# Substitutions in a nanobody against a C40 family peptidase

The target was a C40 family peptidase from Acidobacteriota, possibly a single domain of it.

Target sequence: MIELYKRFLGLPYTWGGTSSFGYDCSGFTQMLVRRGGVQMPRDAQPQADWEGQQKVEKSGLQSGDLLYFGASAKKITHTGFYIGNGEFIHSTTSDMPVIQISRLDDEKWTKLLVGCRRWKR

Starting nanobody, numbered sequentially along the chain: QVQLVESGGGLVQAGGSLRLSCAASRSISSFIFMGWYRQAPGKQRELVADIILGTLIFYADSVKGRFTIARDNAKNTAYLQMNSLKPEDTAVYYCNALIISGFGPELWGQGTQVTVSS

Computed backbone of the complex, before any changes:
Amino acid sequence: MIELYKRFLGLPYTWGGTSSFGYDCSGFTQMLVRRGGVQMPRDAQPQADWEGQQKVEKSGLQSGDLLYFGASAKKITHTGFYIGNGEFIHSTTSDMPVIQISRLDDEKWTKLLVGCRRWKR
Amino acid sequence: QVQLVESGGGLVQAGGSLRLSCAASRSISSFIFMGWYRQAPGKQRELVADIILGTLIFYADSVKGRFTIARDNAKNTAYLQMNSLKPEDTAVYYCNALIISGFGPELWGQGTQVTVSS
């Protein structure tokens, strides 16, 4: 993740440079947050650790908050954009990324949720 | 496939108003975002206003309080109401969107010129 972020530094269109062929999970969240005027790190782990985002509790989630999934807060492997009513939108990291809406109370995602963040907006 | 067509640009005196429209050829209820960029000659394109997932609205600091973005889902159209226009607002304004299916590039309109005379 950090290595991929470093590979994209300095590209002339970095804020949207991954969009022509689809988005990985953190590229998608980065793109959406950029449309709110905020530039956050490229990769999910740096995003979750970034001081530009406040920690929030799951019970206090608001539309636009970021969700981080993984084995632990230090092993984040996926991220998504909360859209309210227990739903989030995200892009998978598979060979053919699929932007989809999922439910946070689905057992698969509940087990993996390790952080919730709110960017300054 | 999906096309975005801007209209409503033109020449206006400083302090005036214009309303830009962006008509989509398909339902906009499935758009991840829909918004407006502008590009002045010799400058980088900048985001002006955006509706993300139909609920989050963002404005560039330079237009807050003067511009209002809205959607009309029944007409598949987004609007940018631009009030208190300044010469610095002179640019080509582009409608921009992304649909939920998400595999293709972001969609762009052809652009509409806004010229604000001092």

Every structure and outcome here was computed, not measured, and each effect reflects how a predicted interface was rated.

## Trial 1: Ile52Leu, Asn96Arg, Phe103Asn

With leucine in place of Ile52, arginine in place of Asn96 and asparagine in place of Phe103 in the binder, the modelled interface deteriorated. The nanobody adopted a different pose, in which Leu52 kept the contact with target Arg35 and also reached target Phe8. Binder position 96 lost its hydrogen bond to Arg35, and position 103 left target Met96. Bringing one arginine toward another may have caused repulsion, though that substitution was not isolated.

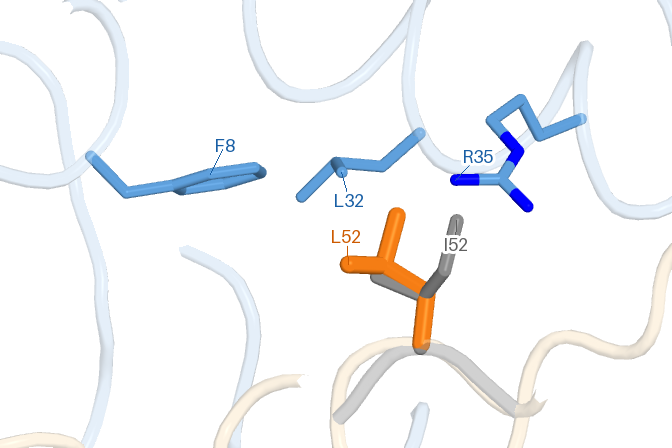
Leucine (orange) in place of Ile52 (gray), with target Phe8, Leu32 and Arg35 (blue) and the parent overlaid on the new pose. These views use one predicted model apiece and draw its polar contacts as dashes; the description keeps to bonds found in a majority of the models.

## Trial 2: Leu53Arg, Asn96Ser

Arginine in place of Leu53, with serine in place of Asn96, was strongly disfavored by the calculation. In the parent, still the starting nanobody, Leu53 lay against target Phe81 and Ile89, and Asn96 hydrogen-bonded to target Arg35. The variant could not be placed reliably. A charge probably suited that hydrophobic patch poorly, and serine may have been too short to keep the bond.

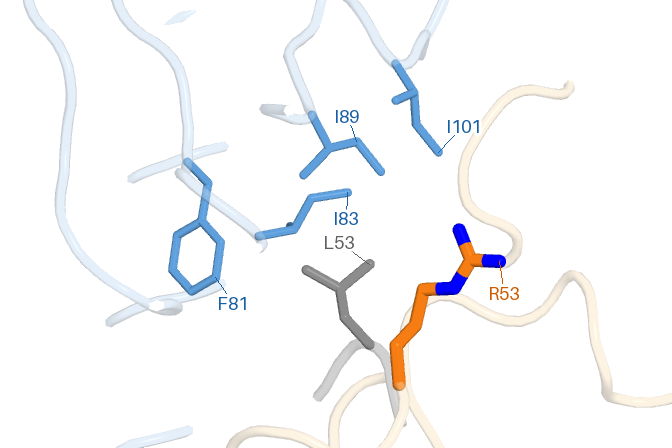
Arginine in place of Leu53, overlaid on the parent's pose near target Phe81, Ile83 and Ile89.

## Trial 3: Phe33Leu, Ile100Lys, Phe103Asn

Leucine in place of Phe33, lysine in place of Ile100 and asparagine in place of Phe103 made predicted binding much weaker. The parent's Phe33 rested on target Met31 and Arg35, its Phe103 met target Met96, and its Ile100 grazed target Ile99. No dependable arrangement emerged for the variant. Loss of nonpolar surface was a plausible cause, but it could not be traced to one position.

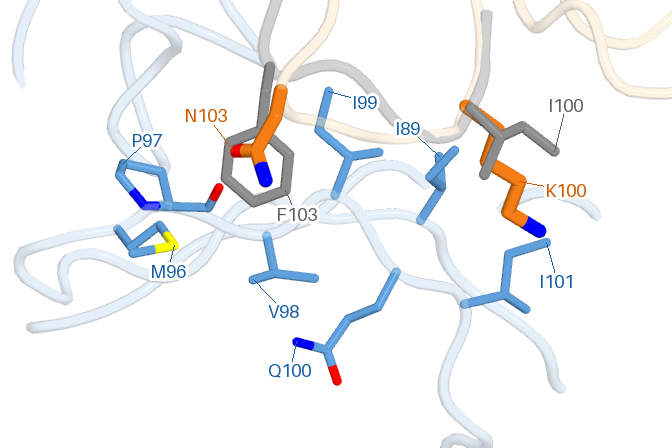
Asparagine in place of Phe103 and lysine in place of Ile100, on the parent's pose near target Met96 and Ile99.

## Trial 4: Phe33Leu, Ile100Thr

Leucine in place of Phe33, now with threonine in place of Ile100, was expected to hurt greatly. Keeping binder Phe103 did not prevent an uncertain pose. A flat ring can cover methionine and arginine side chains more broadly than leucine, which may have mattered at target Met31 and Arg35. A cost from the more polar threonine near target Ile99 also remained possible.

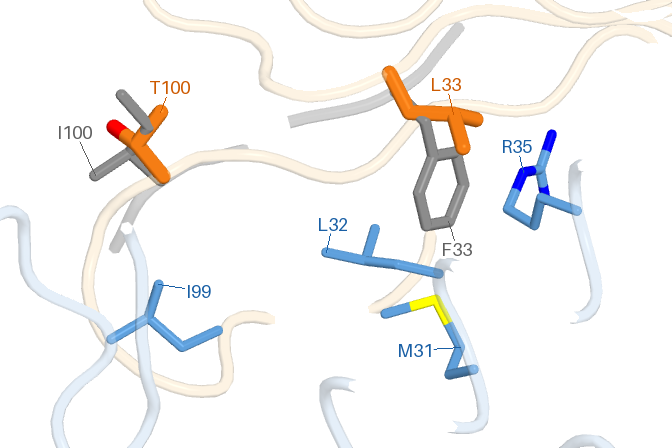
Leucine in place of Phe33 and threonine in place of Ile100, on the parent's pose near target Met31, Arg35 and Ile99.

## Trial 5: Phe33Tyr, Ile100Leu

With tyrosine in place of Phe33 and leucine in place of Ile100, the modelled interface deteriorated sharply. Both substitutions were conservative, yet the nanobody's placement became unreliable. Tyrosine's hydroxyl may have been awkward to accommodate beside target Met31 and Arg35, or leucine's different branching may have disturbed CDR3 near target Ile99.

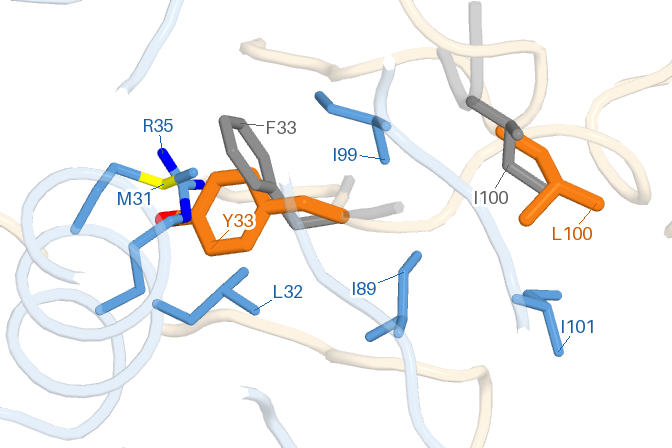
Tyrosine in place of Phe33 and leucine in place of Ile100, on the parent's pose near target Met31, Arg35 and Ile99.

## Trial 6: Leu98Met, Pro105Glu

Methionine in place of Leu98, with glutamate in place of Pro105, was favored by the calculation, and both CDR3 substitutions entered the parent. Leu98 had only brushed target Tyr23 and Met31, whereas the longer, more flexible methionine settled against both. Neither residue at binder position 105 made a lasting contact.

The pose also shifted. Binder Phe33 and Leu53 gained target Leu32, and binder Ile100 gained target Ile89, while binder Leu53 and Leu56 left target Ile89 and Phe81, respectively. Methionine's reach offered a likely explanation, although removing proline could also have reshaped the loop.

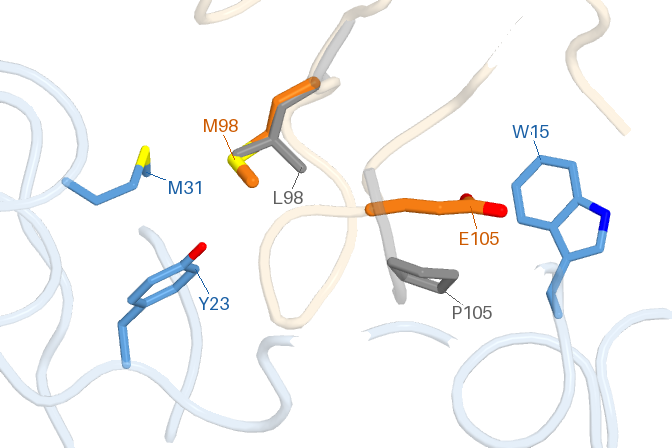
Methionine in place of Leu98 and glutamate in place of Pro105, with target Tyr23 and Met31 and the parent overlaid on the new pose.

## Trial 7: Phe33Tyr, Asp50Gln

Tyrosine in place of Phe33 and glutamine in place of Asp50 gave weaker predicted binding. Tyr33 hydrogen-bonded to target Arg35 but lost target Met31. Neutral Gln50 still touched Arg35, without aspartate's salt bridge. As the pose shifted, binder Glu106 formed its own salt bridge to that arginine, binder Leu47 left it, and binder Met98 left target Tyr23. The new contacts apparently did not repay the losses.

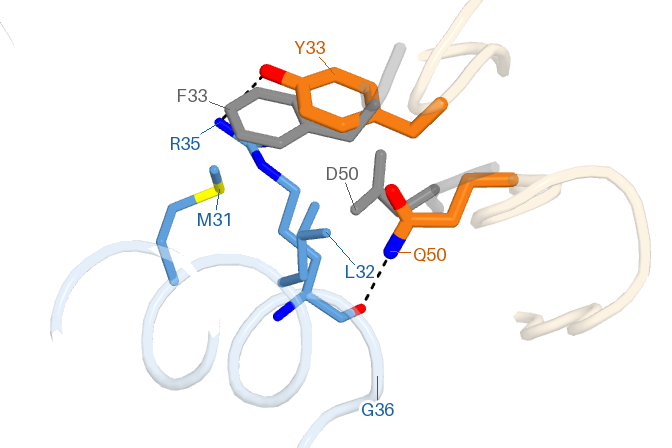
Tyrosine in place of Phe33 and glutamine in place of Asp50, beside target Met31, Leu32 and Arg35.

## Trial 8: Leu53Ile, Leu56Ile

With isoleucine in place of both Leu53 and Leu56, the modelled interface improved, and this variant became the parent. In CDR2, position 53 kept target Phe81 and exchanged target Leu32 for Ile83. Position 56, previously against target Arg121 alone, added target Phe81 and Trp119. Binder Ile52 also reached Phe81, while binder Ile32 lost target Ile99. Branching closer to the backbone seemingly fitted the loop better around this hydrophobic patch, with no change in side-chain size.

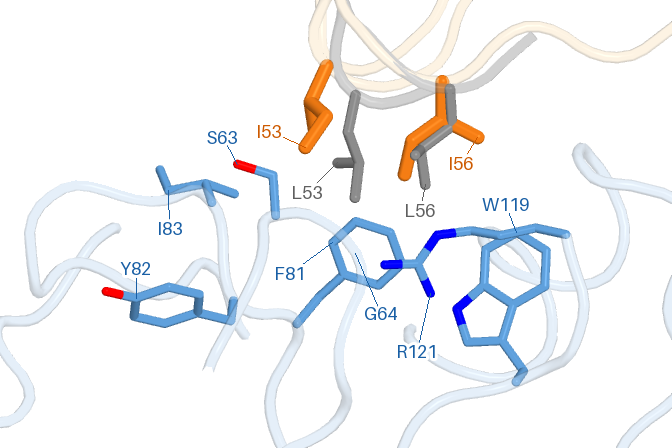
Isoleucine in place of Leu53 and Leu56, beside target Phe81, Ile83, Trp119 and Arg121.

## Trial 9: Phe33Tyr, Gly35Asn, Ile56Leu

Tyrosine in place of Phe33, asparagine in place of Gly35 and leucine in place of Ile56 were heavily disfavored by the calculation. The parent's Phe33 covered target Met31, Leu32 and Arg35, its Gly35 skimmed that arginine, and its Ile56 met target Phe81, Trp119 and Arg121. Added bulk around Arg35 may have caused crowding, but there was no trustworthy pose to confirm it.

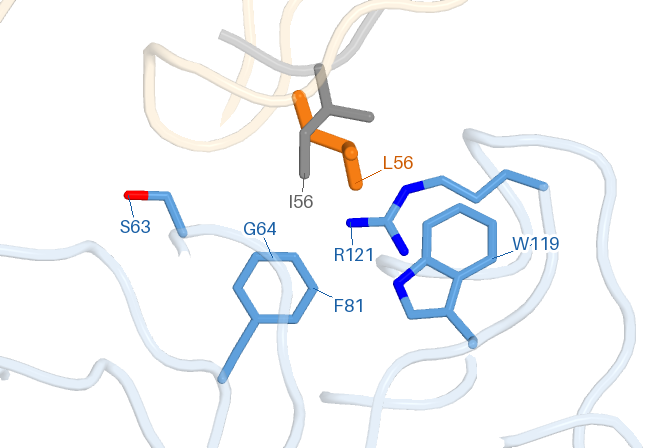
Leucine in place of Ile56, with target Phe81, Trp119 and Arg121.

## Trial 10: Phe33Tyr, Met98Val

Tyrosine in place of Phe33, paired with valine in place of Met98, left predicted binding far weaker. The nanobody sat differently: position 33 traded target Met31, Leu32 and Arg35 for target Arg7, and position 98 traded target Tyr23 and Met31 for target Leu4. Altering two residues that shared Met31, one to a much shorter side chain, may have undermined the original fit.

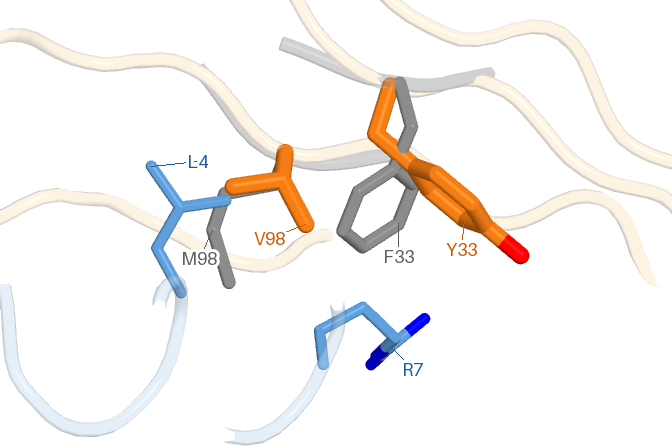
Tyrosine in place of Phe33 and valine in place of Met98, with target Leu4 and Arg7 and the parent overlaid on the new pose.

## Trial 11: Gly102Pro, Phe103Arg

Proline in place of Gly102 and arginine in place of Phe103 left predicted binding essentially unchanged, so the parent was retained. Pro102 preserved the main-chain hydrogen bond with target Ile99. Arg103 gave up target Met96 for glancing contacts with target Ser20, Phe21 and Ile99. The ring at 103 therefore appeared dispensable, unless proline masked its loss.

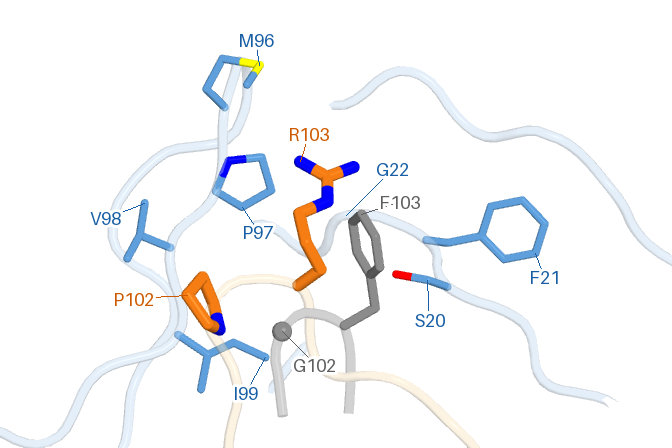
Arginine in place of Phe103 and proline in place of Gly102, near target Ser20, Phe21, Met96 and Ile99.

## Trial 12: Gly35Glu, Ile52Trp

Glutamate in place of Gly35 and tryptophan in place of Ile52 were expected to hurt severely. The parent's Gly35 lay just within reach of target Arg35, and its Ile52 touched both Arg35 and target Phe81. The variant's position was uncertain. Although glutamate can pair with arginine, either enlarged residue may have lacked room.

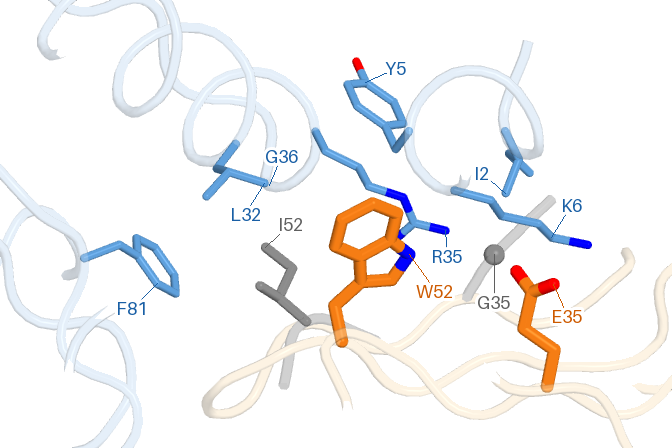
Tryptophan in place of Ile52 and glutamate in place of Gly35, with target Leu32, Arg35 and Phe81.

## Trial 13: Ile52Gln, Gly102Ile, Gly104Asp

With glutamine in place of Ile52, isoleucine in place of Gly102 and aspartate in place of Gly104, the modelled interface deteriorated greatly, and no convincing pose remained. Glutamine put a polar amide where isoleucine had lain against target Arg35 and Phe81. Replacing both glycines may also have distorted CDR3, where Gly102 had bonded to the backbone of target Ile99 and Gly104 had lightly touched that residue.

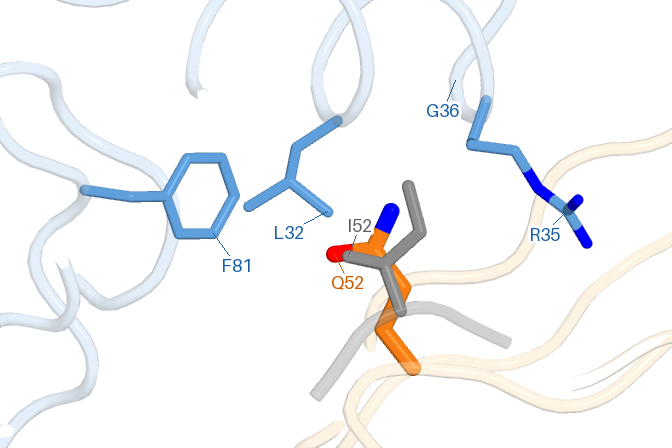
Glutamine in place of Ile52, on the parent's pose near target Arg35 and Phe81.

## Trial 14: Asn96Val, Ile100Val, Phe103Trp

Valine in place of both Asn96 and Ile100, with tryptophan in place of Phe103, was strongly disfavored by the calculation. Valine's side chain could not reproduce Asn96's hydrogen bond to target Arg35. Binder position 100 shrank where it had met target Ile89 and Ile101, while position 103 grew beside target Met96. With the pose unresolved, any of these could have been responsible.

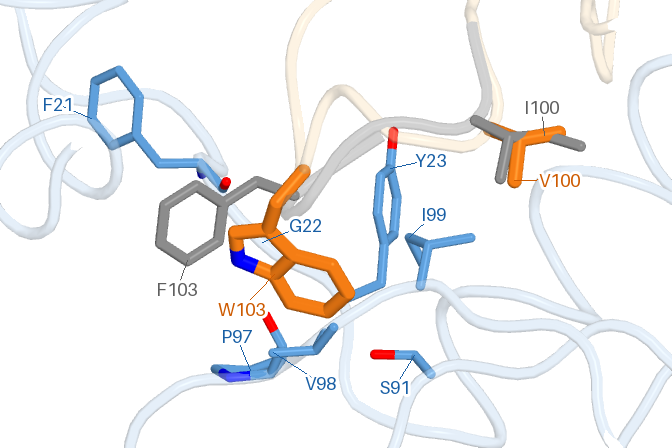
Valine in place of Ile100 and tryptophan in place of Phe103, on the parent's pose near target Phe21, Tyr23 and Ile99.

## Trial 15: Thr55Asp, Ile56Leu, Gly102Pro

Aspartate in place of Thr55, leucine in place of Ile56 and proline in place of Gly102 made predicted binding stronger, and all were carried forward. The restored Leu56 kept target Phe81 and exchanged target Trp119 and Arg121 for Ser63. Asp55 made no persistent contact, whereas threonine had grazed that serine. Pro102 retained the backbone bond to target Ile99.

Elsewhere, the backbone of binder Gly54 gained a hydrogen bond to target Ser63, and binder Ile53 and Ile32 reached target Ile89 and Ile99, respectively. Contacts were lost between binder Phe33 and target Leu32, binder Phe58 and target Gly37, and binder Met98 and target Tyr23. A reseated CDR2 or a stiffer CDR3 could explain the net gain.

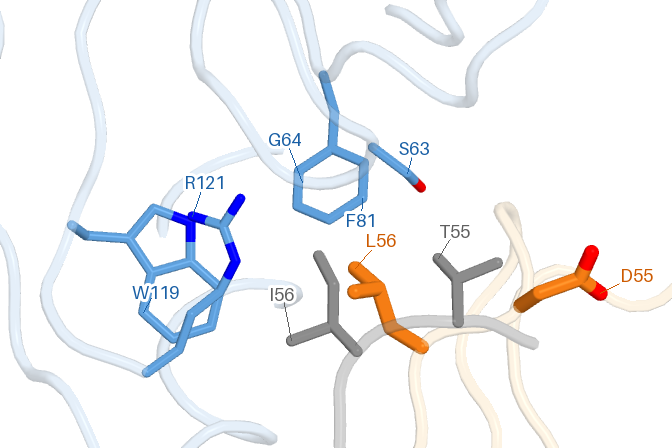
Leucine in place of Ile56 and aspartate in place of Thr55, with target Ser63, Phe81, Trp119 and Arg121.

## Trial 16: Asp50Lys, Ser101Gly

Lysine in place of Asp50, with glycine in place of Ser101, was expected to hurt greatly, and the complex became poorly defined. Binder Asp50 had formed a salt bridge with target Arg35, whereas Ser101 scarcely met target Ile99. Charge reversal was thus the likelier cause, although glycine may also have loosened CDR3.

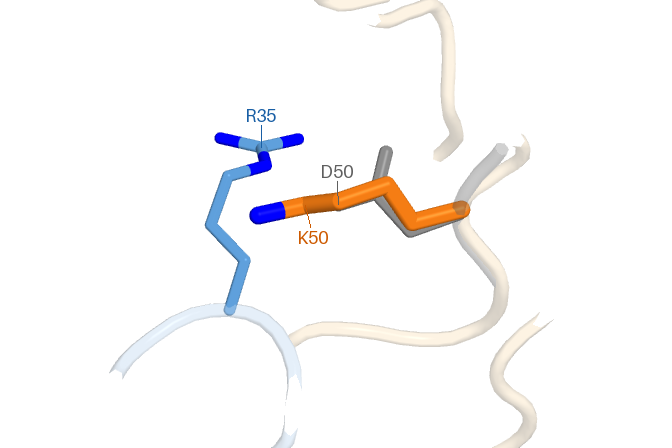
Lysine in place of Asp50, on the parent's pose beside target Arg35.

## The resulting design

The best design came from trial 15, with predicted binding far stronger than at the start and a confidently modelled interface. It differed from the starting nanobody by carrying Ile53, Asp55, Met98, Pro102 and Glu105.

Final sequence: QVQLVESGGGLVQAGGSLRLSCAASRSISSFIFMGWYRQAPGKQRELVADIIIGDLIFYADSVKGRFTIARDNAKNTAYLQMNSLKPEDTAVYYCNAMIISPFGEELWGQGTQVTVSS

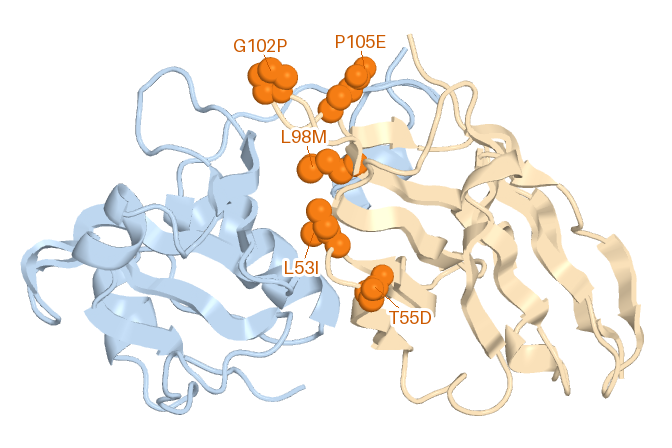
The whole final complex, with the target pale blue, the binder pale orange and side chains that differ from the start as orange spheres.

## What this target wants from a binder

The predictions favored keeping target Arg35 surrounded by an acidic binder residue at 50, a hydrogen-bonding asparagine at 96, and nonpolar Phe33, Leu47 and Ile52. Every variant altering binder position 33, 35, 50, 52 or 96 was disfavored, though each carried several substitutions.

They also favored branched aliphatic residues at binder positions 32, 53 and 56, against the hydrophobic surface that included target Phe28, Phe81, Ile83 and Ile89. Binder Phe58 supplied a ring against target Trp119 and Arg121, and a flexible methionine at 98 reached target Met31. Backbone hydrogen bonds joined binder positions 54 and 102 to target Ser63 and Ile99, with either glycine or proline serving at 102.

The calculations argued against positive charge or extra bulk near target Arg35, polar or charged residues at binder positions 52 and 53, and replacing binder Phe33 with leucine or even tyrosine.